# A minibinder against a MerR-type helix-turn-helix protein

A methionine lay at the middle of the binding site, its flexible, nonpolar side chain within reach of two binder helices. It belonged to the target, an HTH merR-type domain-containing protein from Lactobacillaceae. None of the binders described here was made or assayed, so structures and binding outcomes alike are computed predictions.

Target sequence: MTNINPFSILKNVALGSTQVAHAAGVTSRQLRYWETQGYIKSLPEMVSNTRQYNLATVIKVMAIKQGLDSGLSLSGAVEAAKNIRDQSNYIGRFISETYQGYQQNNDGTVTLDFGSVKDHPEEKVTGVIGNKDSYFKITK

Starting design, a 67-residue minibinder: MDEAFDYLKSLLEKAKEDPETDESDVNVLELLVELVGKIKDEEERDAAAAYAIIFFFVWRRESKKKQ

Backbone model:
């Protein structure tokens, strides 16, 4: 598989601004203001007279709203939203590049294959979803 | 190959049934399920669901830090 950024899929889904405002608990006027300030971007469109936002932008709107509700300034909330996006991107990229598959065990636990330790092909990184907790281990 | 999307939906259902769950968690999960559910291709839908799950847990962790 080519190096498809898993976050590119999030750009292929669009919602109208009214739906986004309602779901995120913000007003359409706030969305327009944030767009004017360059904090979010709507999708280019030619046919519809409604603004549309992709999933990545909707996620940013929700994160900005949460920052505002916690008492941050708008610029501070935008910065906090970038932090959440960056963490999510790094986690998603790491998993997409390392995860190989899973096996469901007879005792109800699940083993996740993350490949070998770098430069140590005999040492495999295994995730375990256990009955009480989840953890990593090195096997063989 | 809808395992991530099924799990995302189960997170929403459990959140709706638990009265101690923050309403914001329910609202975010509802939006994520709706958005991911618009994707018709099964592989793309499940990949988007996997990201949505990661985002939800990162978002929840960050939203519970002191303000």
């Amino acid at each position: 598989m080519t190096n498809i950024n898993p976050f590119s899929i999030l750009k292929n889904v669009a919602l109208g601004s009214t739906q986004v405002a309602h779901a995120a608990g913000v007003t359409s006027r706030q969305l327009r203001y944030w767009e004017t300030q360059g904090y979010i971007k709507s999708l280019p469109e030619m046919v519809s007279n409604t603004r549309q936002y992709n999933l990545a932008t909707v996620i940013k709107v929700m994160a900005i709203k949460q920052g505002l509700d916690s008492g941050l300034s708008l610029s501070g909330a935008v910065e906090a939203a970038k932090n959440i996006r960056d963490q999510s991107n790094y986690i998603g990229r790491f998993i997409s590049e390392t995860y190989q598959g899973y096996q469901q065990n007879n005792d109800g636990t699940v083993t996740l294959d993350f490949g070998s330790v770098k430069d140590h092909p005999e040492e495999k990184v295994t995730g375990v979803i256990g009955n009480k907790d989840s953890y990593f281990k090195i096997t063989k | 190959m809808d395992e991530a999307f099924d799990y995302l939906k189960s997170l929403l259902e459990k959140a709706k049934e638990d009265p101690e769950t923050d309403e914001s968690d329910v609202n975010v999960l509802e939006l994520l399920v709706e958005l991911v559910g618009k994707i018709k291709d099964e592989e793309e839908r499940d990949a988007a669901a996997a990201y949505a799950i990661i985002f939800f847990f990162v978002w929840r962790r960050e939203s519970k830090k002191k303000q």

In the starting model, binder helix 2 laid V28 and L31 against that methionine, target M62. Binder helix 3 ran from target I9, past a hydrophobic patch around F7, L10 and I59, to target I84 and Q87. A script chose the replacements, and each mutant was built from and compared with the incumbent, the best design up to that point.

## The helix faces around target M62 and I84

Mutant L35I/V58P was predicted to behave as a compromised binder. Binder L35 had rested on target L15, L55 and V58, and binder V58 on target I84 and Q87. The mutant could not be placed reliably on the target, so there were no new contacts to explain the loss. The starting design stayed.

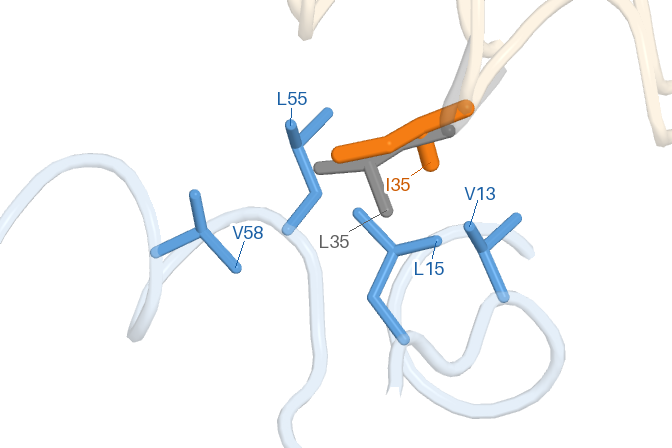
Binder L35I beside target V13, L15, L55 and V58, with the old side chain gray, the new one orange and target residues blue. In every panel, a dashed line is a polar contact in that particular model; the text goes by what most predictions agree on, which may be fewer bonds.

The L32F/K38V mutant was built next and modelled as neither stronger nor weaker. Binder L32 had only grazed target I59, whereas the larger phenylalanine lay against I59 and M62. Valine, however, gave up the lysine's contact with target V13 and its hydrogen bond to the backbone of target A14. Gain and loss may have cancelled, and neither replacement was kept.

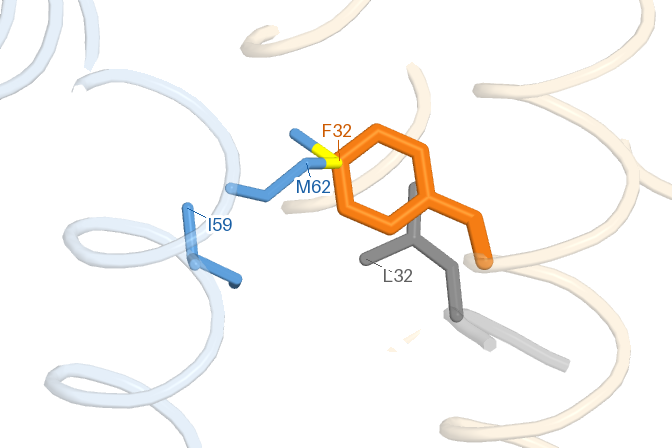
Binder L32F beside target I59 and M62.

In the E34I/S63Y mutant, predicted binding was weaker than in the incumbent. Binder E34 had hydrogen-bonded to target Q19, which an isoleucine side chain cannot do, and the small S63 had sat against target Q66. A lost bond or crowding by tyrosine was plausible, but no dependable pose emerged to support either.

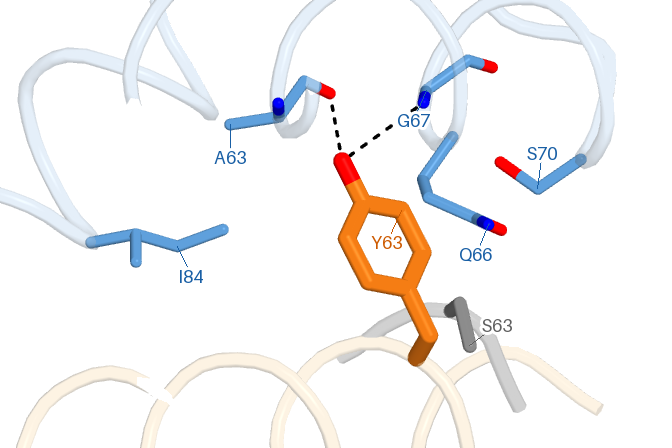
Binder S63Y near target A63, Q66, G67, S70 and I84.

V28I/L31A had a neutral influence on computed binding and was not retained. Both positions still met target M62, but alanine lacked the leucine's reach to target A23 and V58. Binder L35 traded target L55 for A23, and binder F55 traded target M62 for A63, suggesting that the interface could adjust to a smaller residue at position 31.

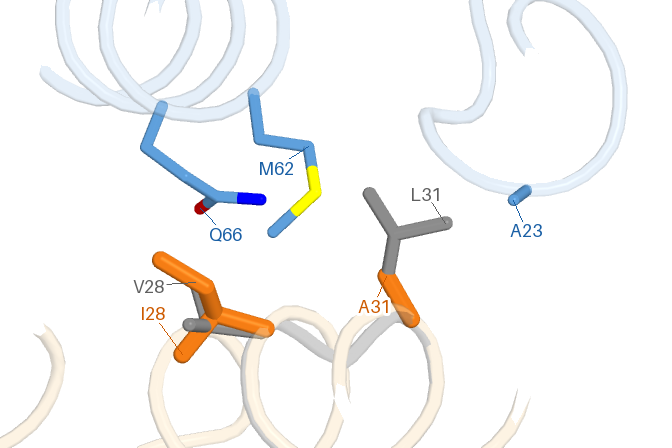
Binder L31A and V28I near target A23, M62 and Q66, with the old binder laid onto the new pose.

Mutant E3D/V58I/E62M behaved as a poorer binder in the prediction. Binder E3 had touched target Y102, and binder V58 had covered target I84 and Q87. Binder E62 had also met I84 and made a hydrogen bond to Q87, which methionine would be ill suited to keep. With the mutant's placement uncertain, no single replacement could be blamed.

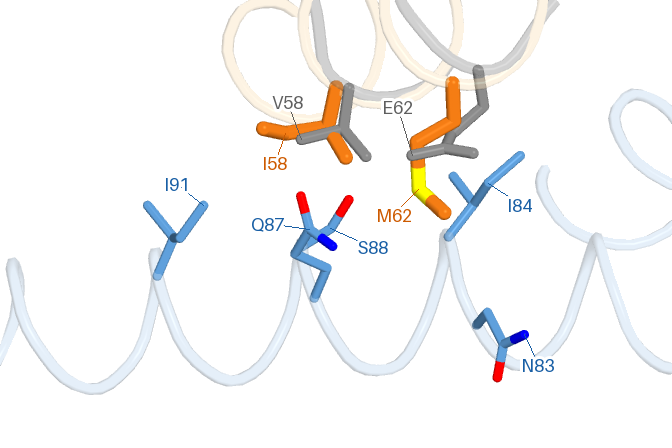
Binder V58I and E62M near target N83, I84, Q87, S88 and I91.

The V28L/L31G/V58P mutant, again built from the starting design, was predicted to be the stronger binder and became the incumbent. Binder L28 stayed on target M62, G31 all but let go of target A23 and M62, and P58 lay on target Q87 and S88. The pose shifted: binder E34 reached target A23 and hydrogen-bonded to H22, binder L35 left target L15 and L55 for Q19, and binder Y51 lost target S88. Glycine and proline usually destabilize helices, so the benefit may have come from this reseating.

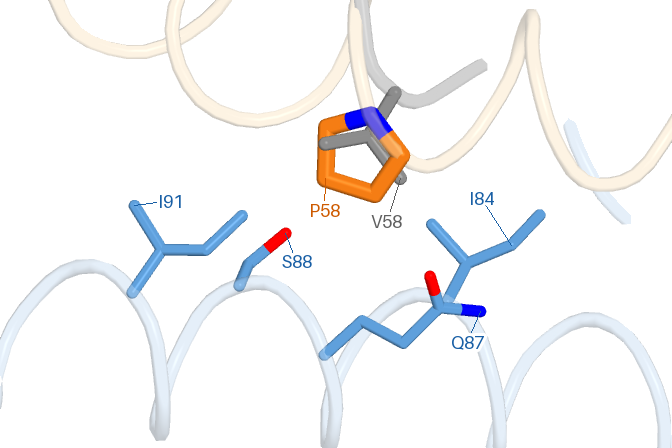
Binder V58P beside target I84, Q87, S88 and I91.

## The hydrophobic patch at target F7, L10 and I59

In the E43D/A48L/Y51A mutant, the modelled association was weaker than in the new incumbent. Binder E43 and A48 had only brushed the target, but Y51 had spread across target F7, L10, L55, A56 and I59. Removing that ring was the likeliest cause, although the mutant gave no trustworthy pose.

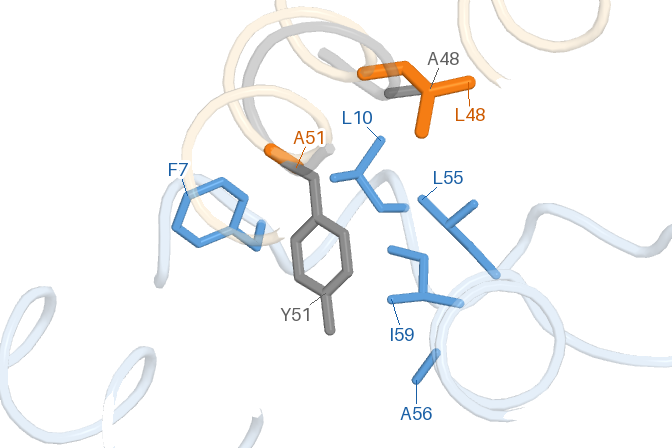
Binder Y51A and A48L among target F7, L10, L55, A56 and I59.

L32F/A48T strongly disfavored predicted binding and left the pose unresolved. Binder L32 had leaned on target M62, and A48 had sat at the fringe of target L10 and L55. L32F had been tolerated alongside K38V before the pose shifted. The new arrangement may have left less room for the ring, or the branched threonine may have fitted its helix poorly.

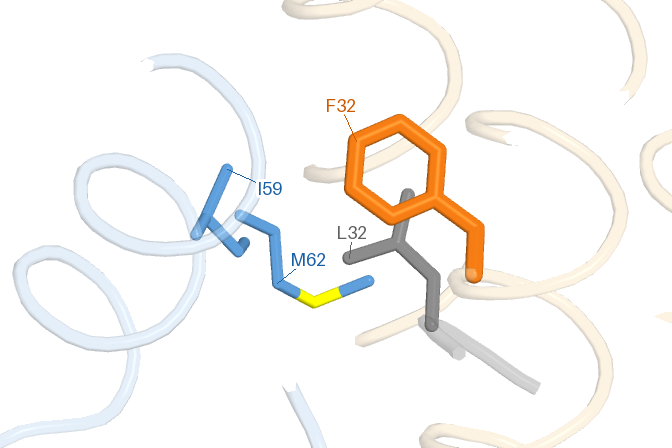
Binder L32F with target I59 and M62.

Mutant L28I/G31N/Y51E was computed to be an impaired binder, with no reliable placement. Binder L28 had contacted target M62, and asparagine added bulk where G31 had skimmed target A23 and M62. Glutamate put a charge where Y51 had faced nonpolar target side chains, a probable penalty because burying a carboxylate strips away its water.

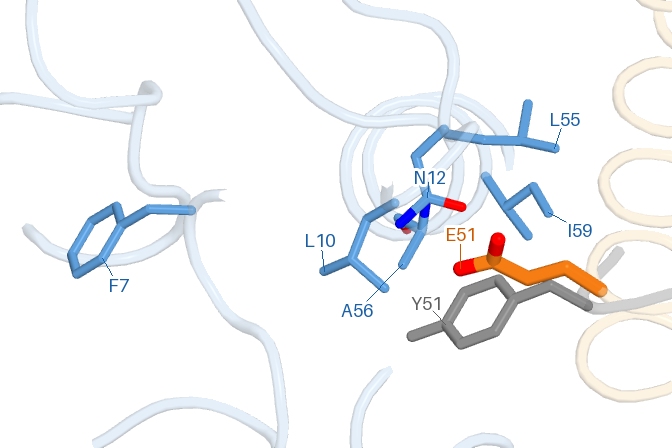
Binder Y51E among target F7, L10, L55, A56 and I59.

The Y51I/E62R mutant was by far the weaker binder in the prediction, and its position on the target was uncertain. Isoleucine kept binder position 51 nonpolar but lacked the ring's breadth, while arginine reversed the charge of the residue that had bonded to target Q87. Either could have mattered.

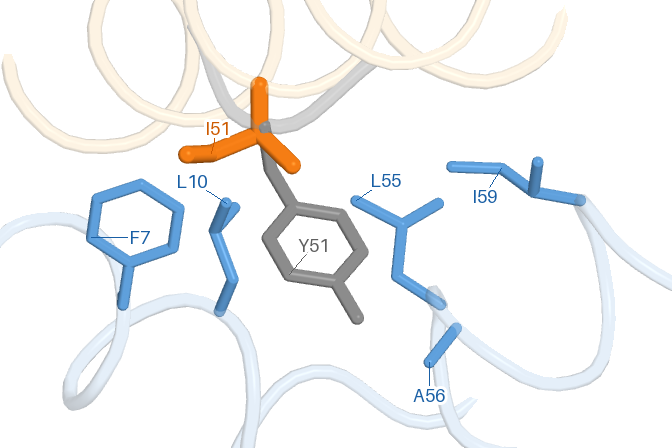
Binder Y51I among target F7, L10, L55, A56 and I59.

In the E43I/A47K mutant, expected binding was weaker than in the incumbent. Binder E43 had scarcely reached target I9, while A47 had sat against target L10. A long, charged lysine may have been a poor substitute for a methyl group facing leucine, though no credible complex was available to check this.

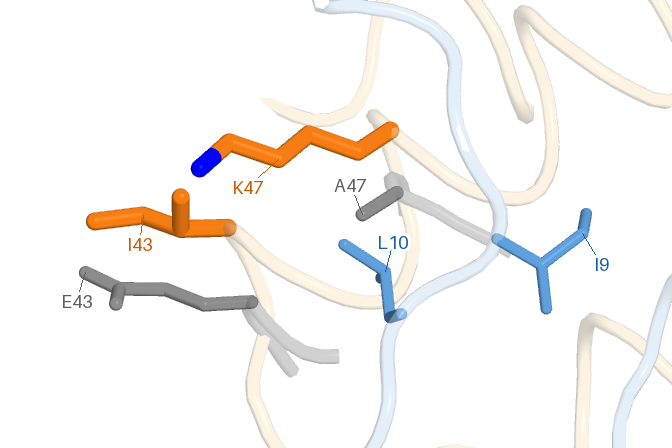
Binder A47K and E43I beside target I9 and L10.

## The flanks at target A23 and Q66

L32Q/W59F/S63M heavily disfavored modelled binding, and no pose could be trusted. Glutamine made binder position 32 polar where leucine had met target M62. Phenylalanine shrank the ring that had spanned target I59, A63, Q66 and I84, and methionine lengthened a side chain that had hardly touched Q66. Their effects could not be separated.

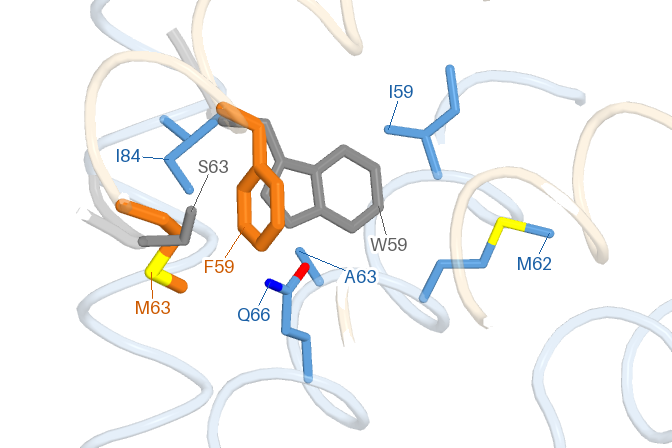
Binder W59F and S63M near target I59, M62, A63, Q66 and I84.

Mutant L35I/W59F was predicted to behave as a greatly improved binder and became the incumbent. Binder I35 kept the leucine's contacts with target Q19, V20 and A23 and added L15, V58 and M62. Binder F59 made no consistent contact in this model, and E62 lost its hold on target I84 and Q87. The wider nonpolar seat of I35 was the visible gain, though neither replacement was tried alone. Both had appeared in losing mutants, so their value apparently depended on the surrounding sequence and pose.

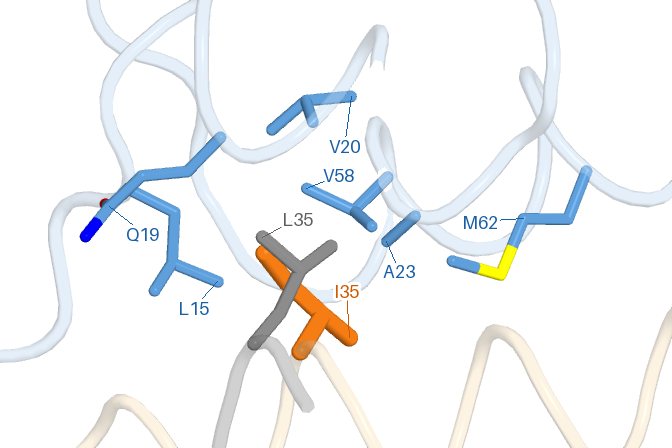
Binder L35I among target L15, Q19, V20, A23, V58 and M62.

In the S63M/K66L mutant, computed binding was stronger than in the incumbent, and both replacements were carried forward. Neither old side chain had held a steady contact, whereas binder M63 reached target Q66 and binder L66 met target L72. Binder E62 recovered target I84 and its bond to Q87, while binder D25 lost a hydrogen bond to target Q66. The nonpolar side chains seemed to extend the interface along the end of helix 3.

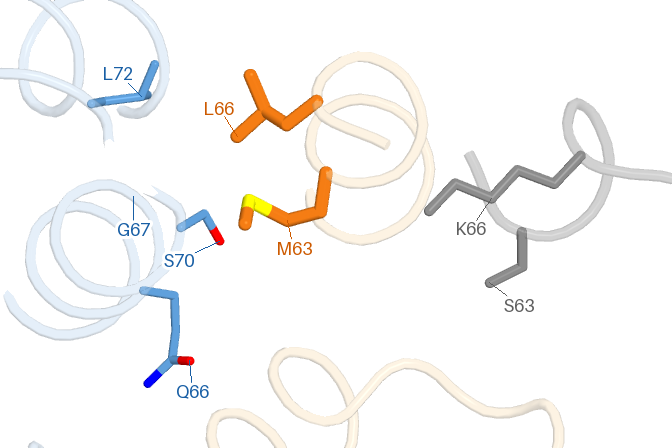
Binder S63M and K66L near target Q66, G67, S70 and L72, with the old binder laid onto the new pose.

## Along helix 3, from target I9 to N83

E23P/E62Y disfavored predicted binding. Binder position 23 stayed clear of the target before and after. Y62 lay on target A80, N83 and I84 and hydrogen-bonded to N83 in place of Q87. Binder M63 gained target G67, but binder L32 lost target I59 and P58 lost target Q87. Those losses, or a proline disturbing helix 2, may have outweighed the tyrosine's new contacts.

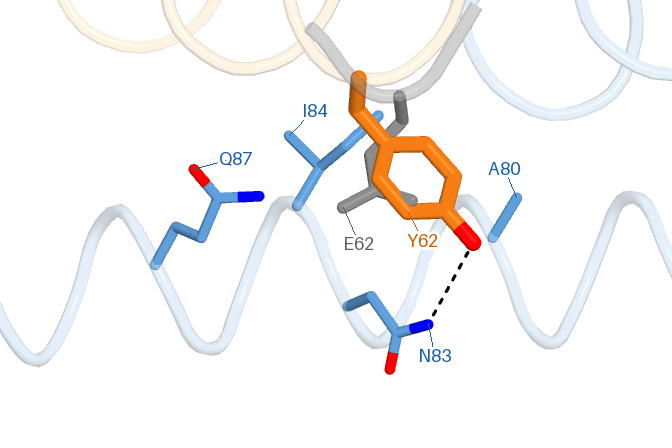
Binder E62Y beside target A80, N83, I84 and Q87.

Mutant E44I/R61Y behaved as an improved binder in the model and took over as incumbent. Binder Y61 settled against target Q87, which arginine had only grazed. I44 kept target I9 but not V13, and binder I35 lost target V20. A ring against the glutamine and a nonpolar partner for I9 were both plausible contributors.

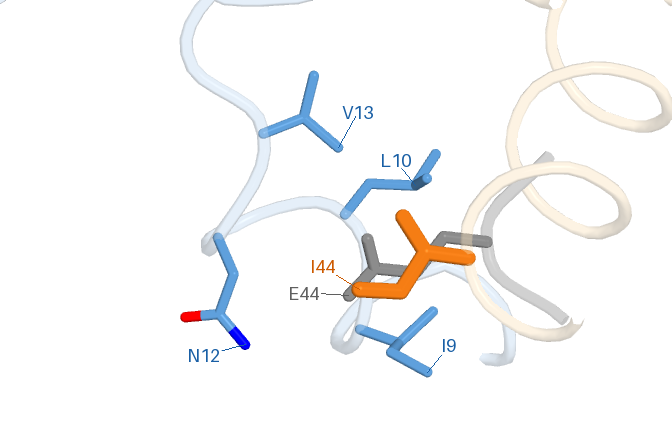
Binder E44I near target I9, L10, N12 and V13.

The E43V/F59L/E62Y mutant, built from that incumbent, was predicted to be much the weaker binder. Binder V43 nearly lost target I9. F59 had by then come to rest on target A63, Q66 and I84, and leucine kept those partners, while Y62 again exchanged the bond to target Q87 for one to N83. Around target Q66, binder N27 lost its packing and hydrogen bond, and S24 swapped packing for a backbone hydrogen bond. These changes did not clearly explain so large a drop.

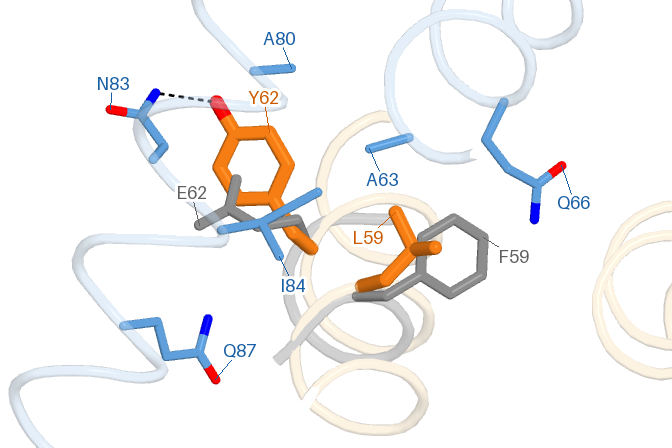
Binder E62Y and F59L near target A63, Q66, A80, N83, I84 and Q87.

In the M1S/I54N/E62Y mutant, modelled binding was stronger than in the incumbent, and all three replacements were kept. Binder position 1 remained off the interface. N54 gave up packing against target F7 and S88 but retained the backbone hydrogen bond to S88, and Y62 covered target A80, N83 and I84 without a hydrogen bond. Binder Y51 gained packing and a hydrogen bond with target R85, while P58 lost target I84 and I91 and F59 lost target A63. The R85 contact may have helped. E62Y, already present in two losing mutants, could not be credited alone.

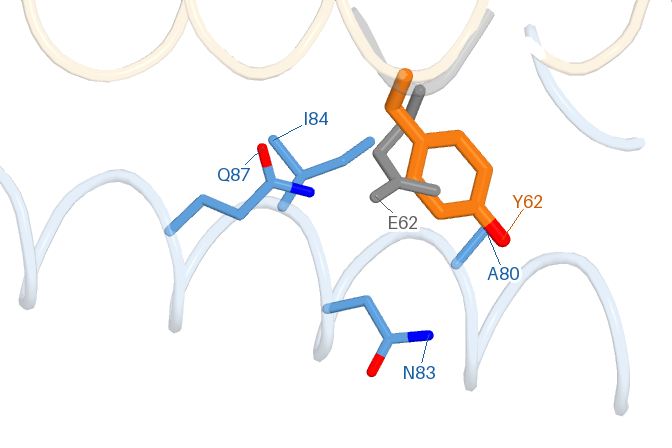
Binder E62Y with target A80, N83, I84 and Q87.

A48S/A50V had a neutral influence on predicted binding, and the incumbent stayed. Binder S48 only skimmed target L10, V13 and L55, and V50 met target F7 as alanine had. Binder A47 lost target L10, but otherwise the interface changed little.

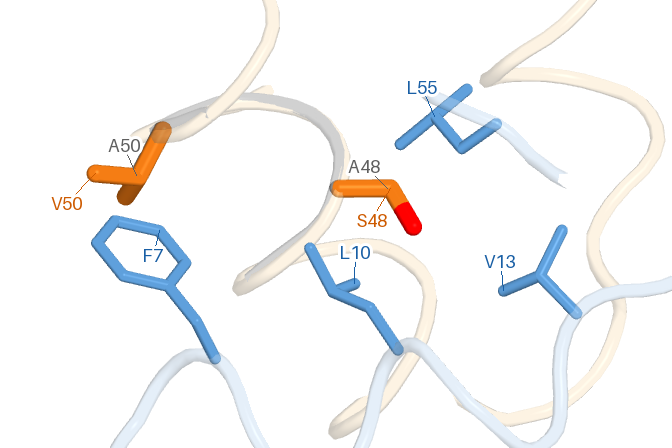
Binder A48S and A50V near target F7, L10, V13 and L55.

## The whole interface

The best design was the one produced by the M1S/I54N/E62Y step. It also carried V28L, L31G, L35I, E44I, V58P, W59F, R61Y, S63M and K66L. It was predicted to bind far better than the starting design, and its interface was modelled with confidence.

Final design: SDEAFDYLKSLLEKAKEDPETDESDVNLLEGLVEIVGKIKDEEIRDAAAAYAINFFFPFRYYMKKLQ

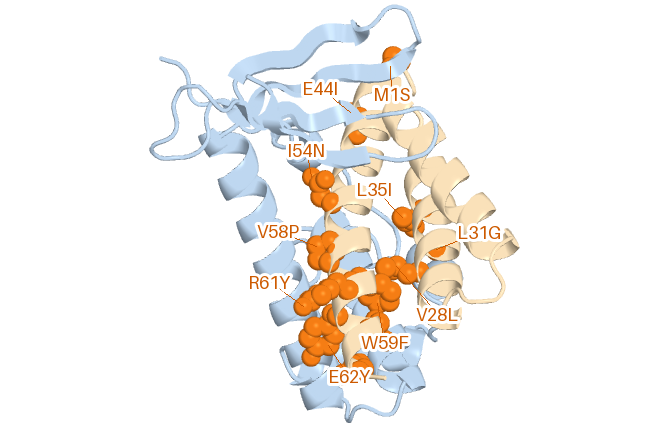
The whole final complex, with the target pale blue, the binder pale orange and side chains that differ from the start as orange spheres.

The predictions favored a nonpolar core with polar contacts at its rim. On binder helix 2, that meant aliphatic side chains at 28, 32 and 35 around target M62, with little need for bulk at 31. Binder N27 and E34 supplied hydrogen bonds to target Q66 and H22. On helix 3, the favored design placed the rings of Y51 and F55 over target I59 and its neighbors, and those of F59 and Y62 against target I84. Binder P58 lay on target Q87 and S88, and nonpolar I44 and L66 covered target I9 and L72 at the ends.

Because replacements always came in groups, the cautions remained inferences. The predictions went against every mutant that removed binder Y51, and against those that put glutamine at 32, isoleucine at 34, lysine at 47, or leucine or threonine at 48. They favored keeping the tyrosine at 51, small residues at 47 and 48, and charge away from the target's hydrophobic patch.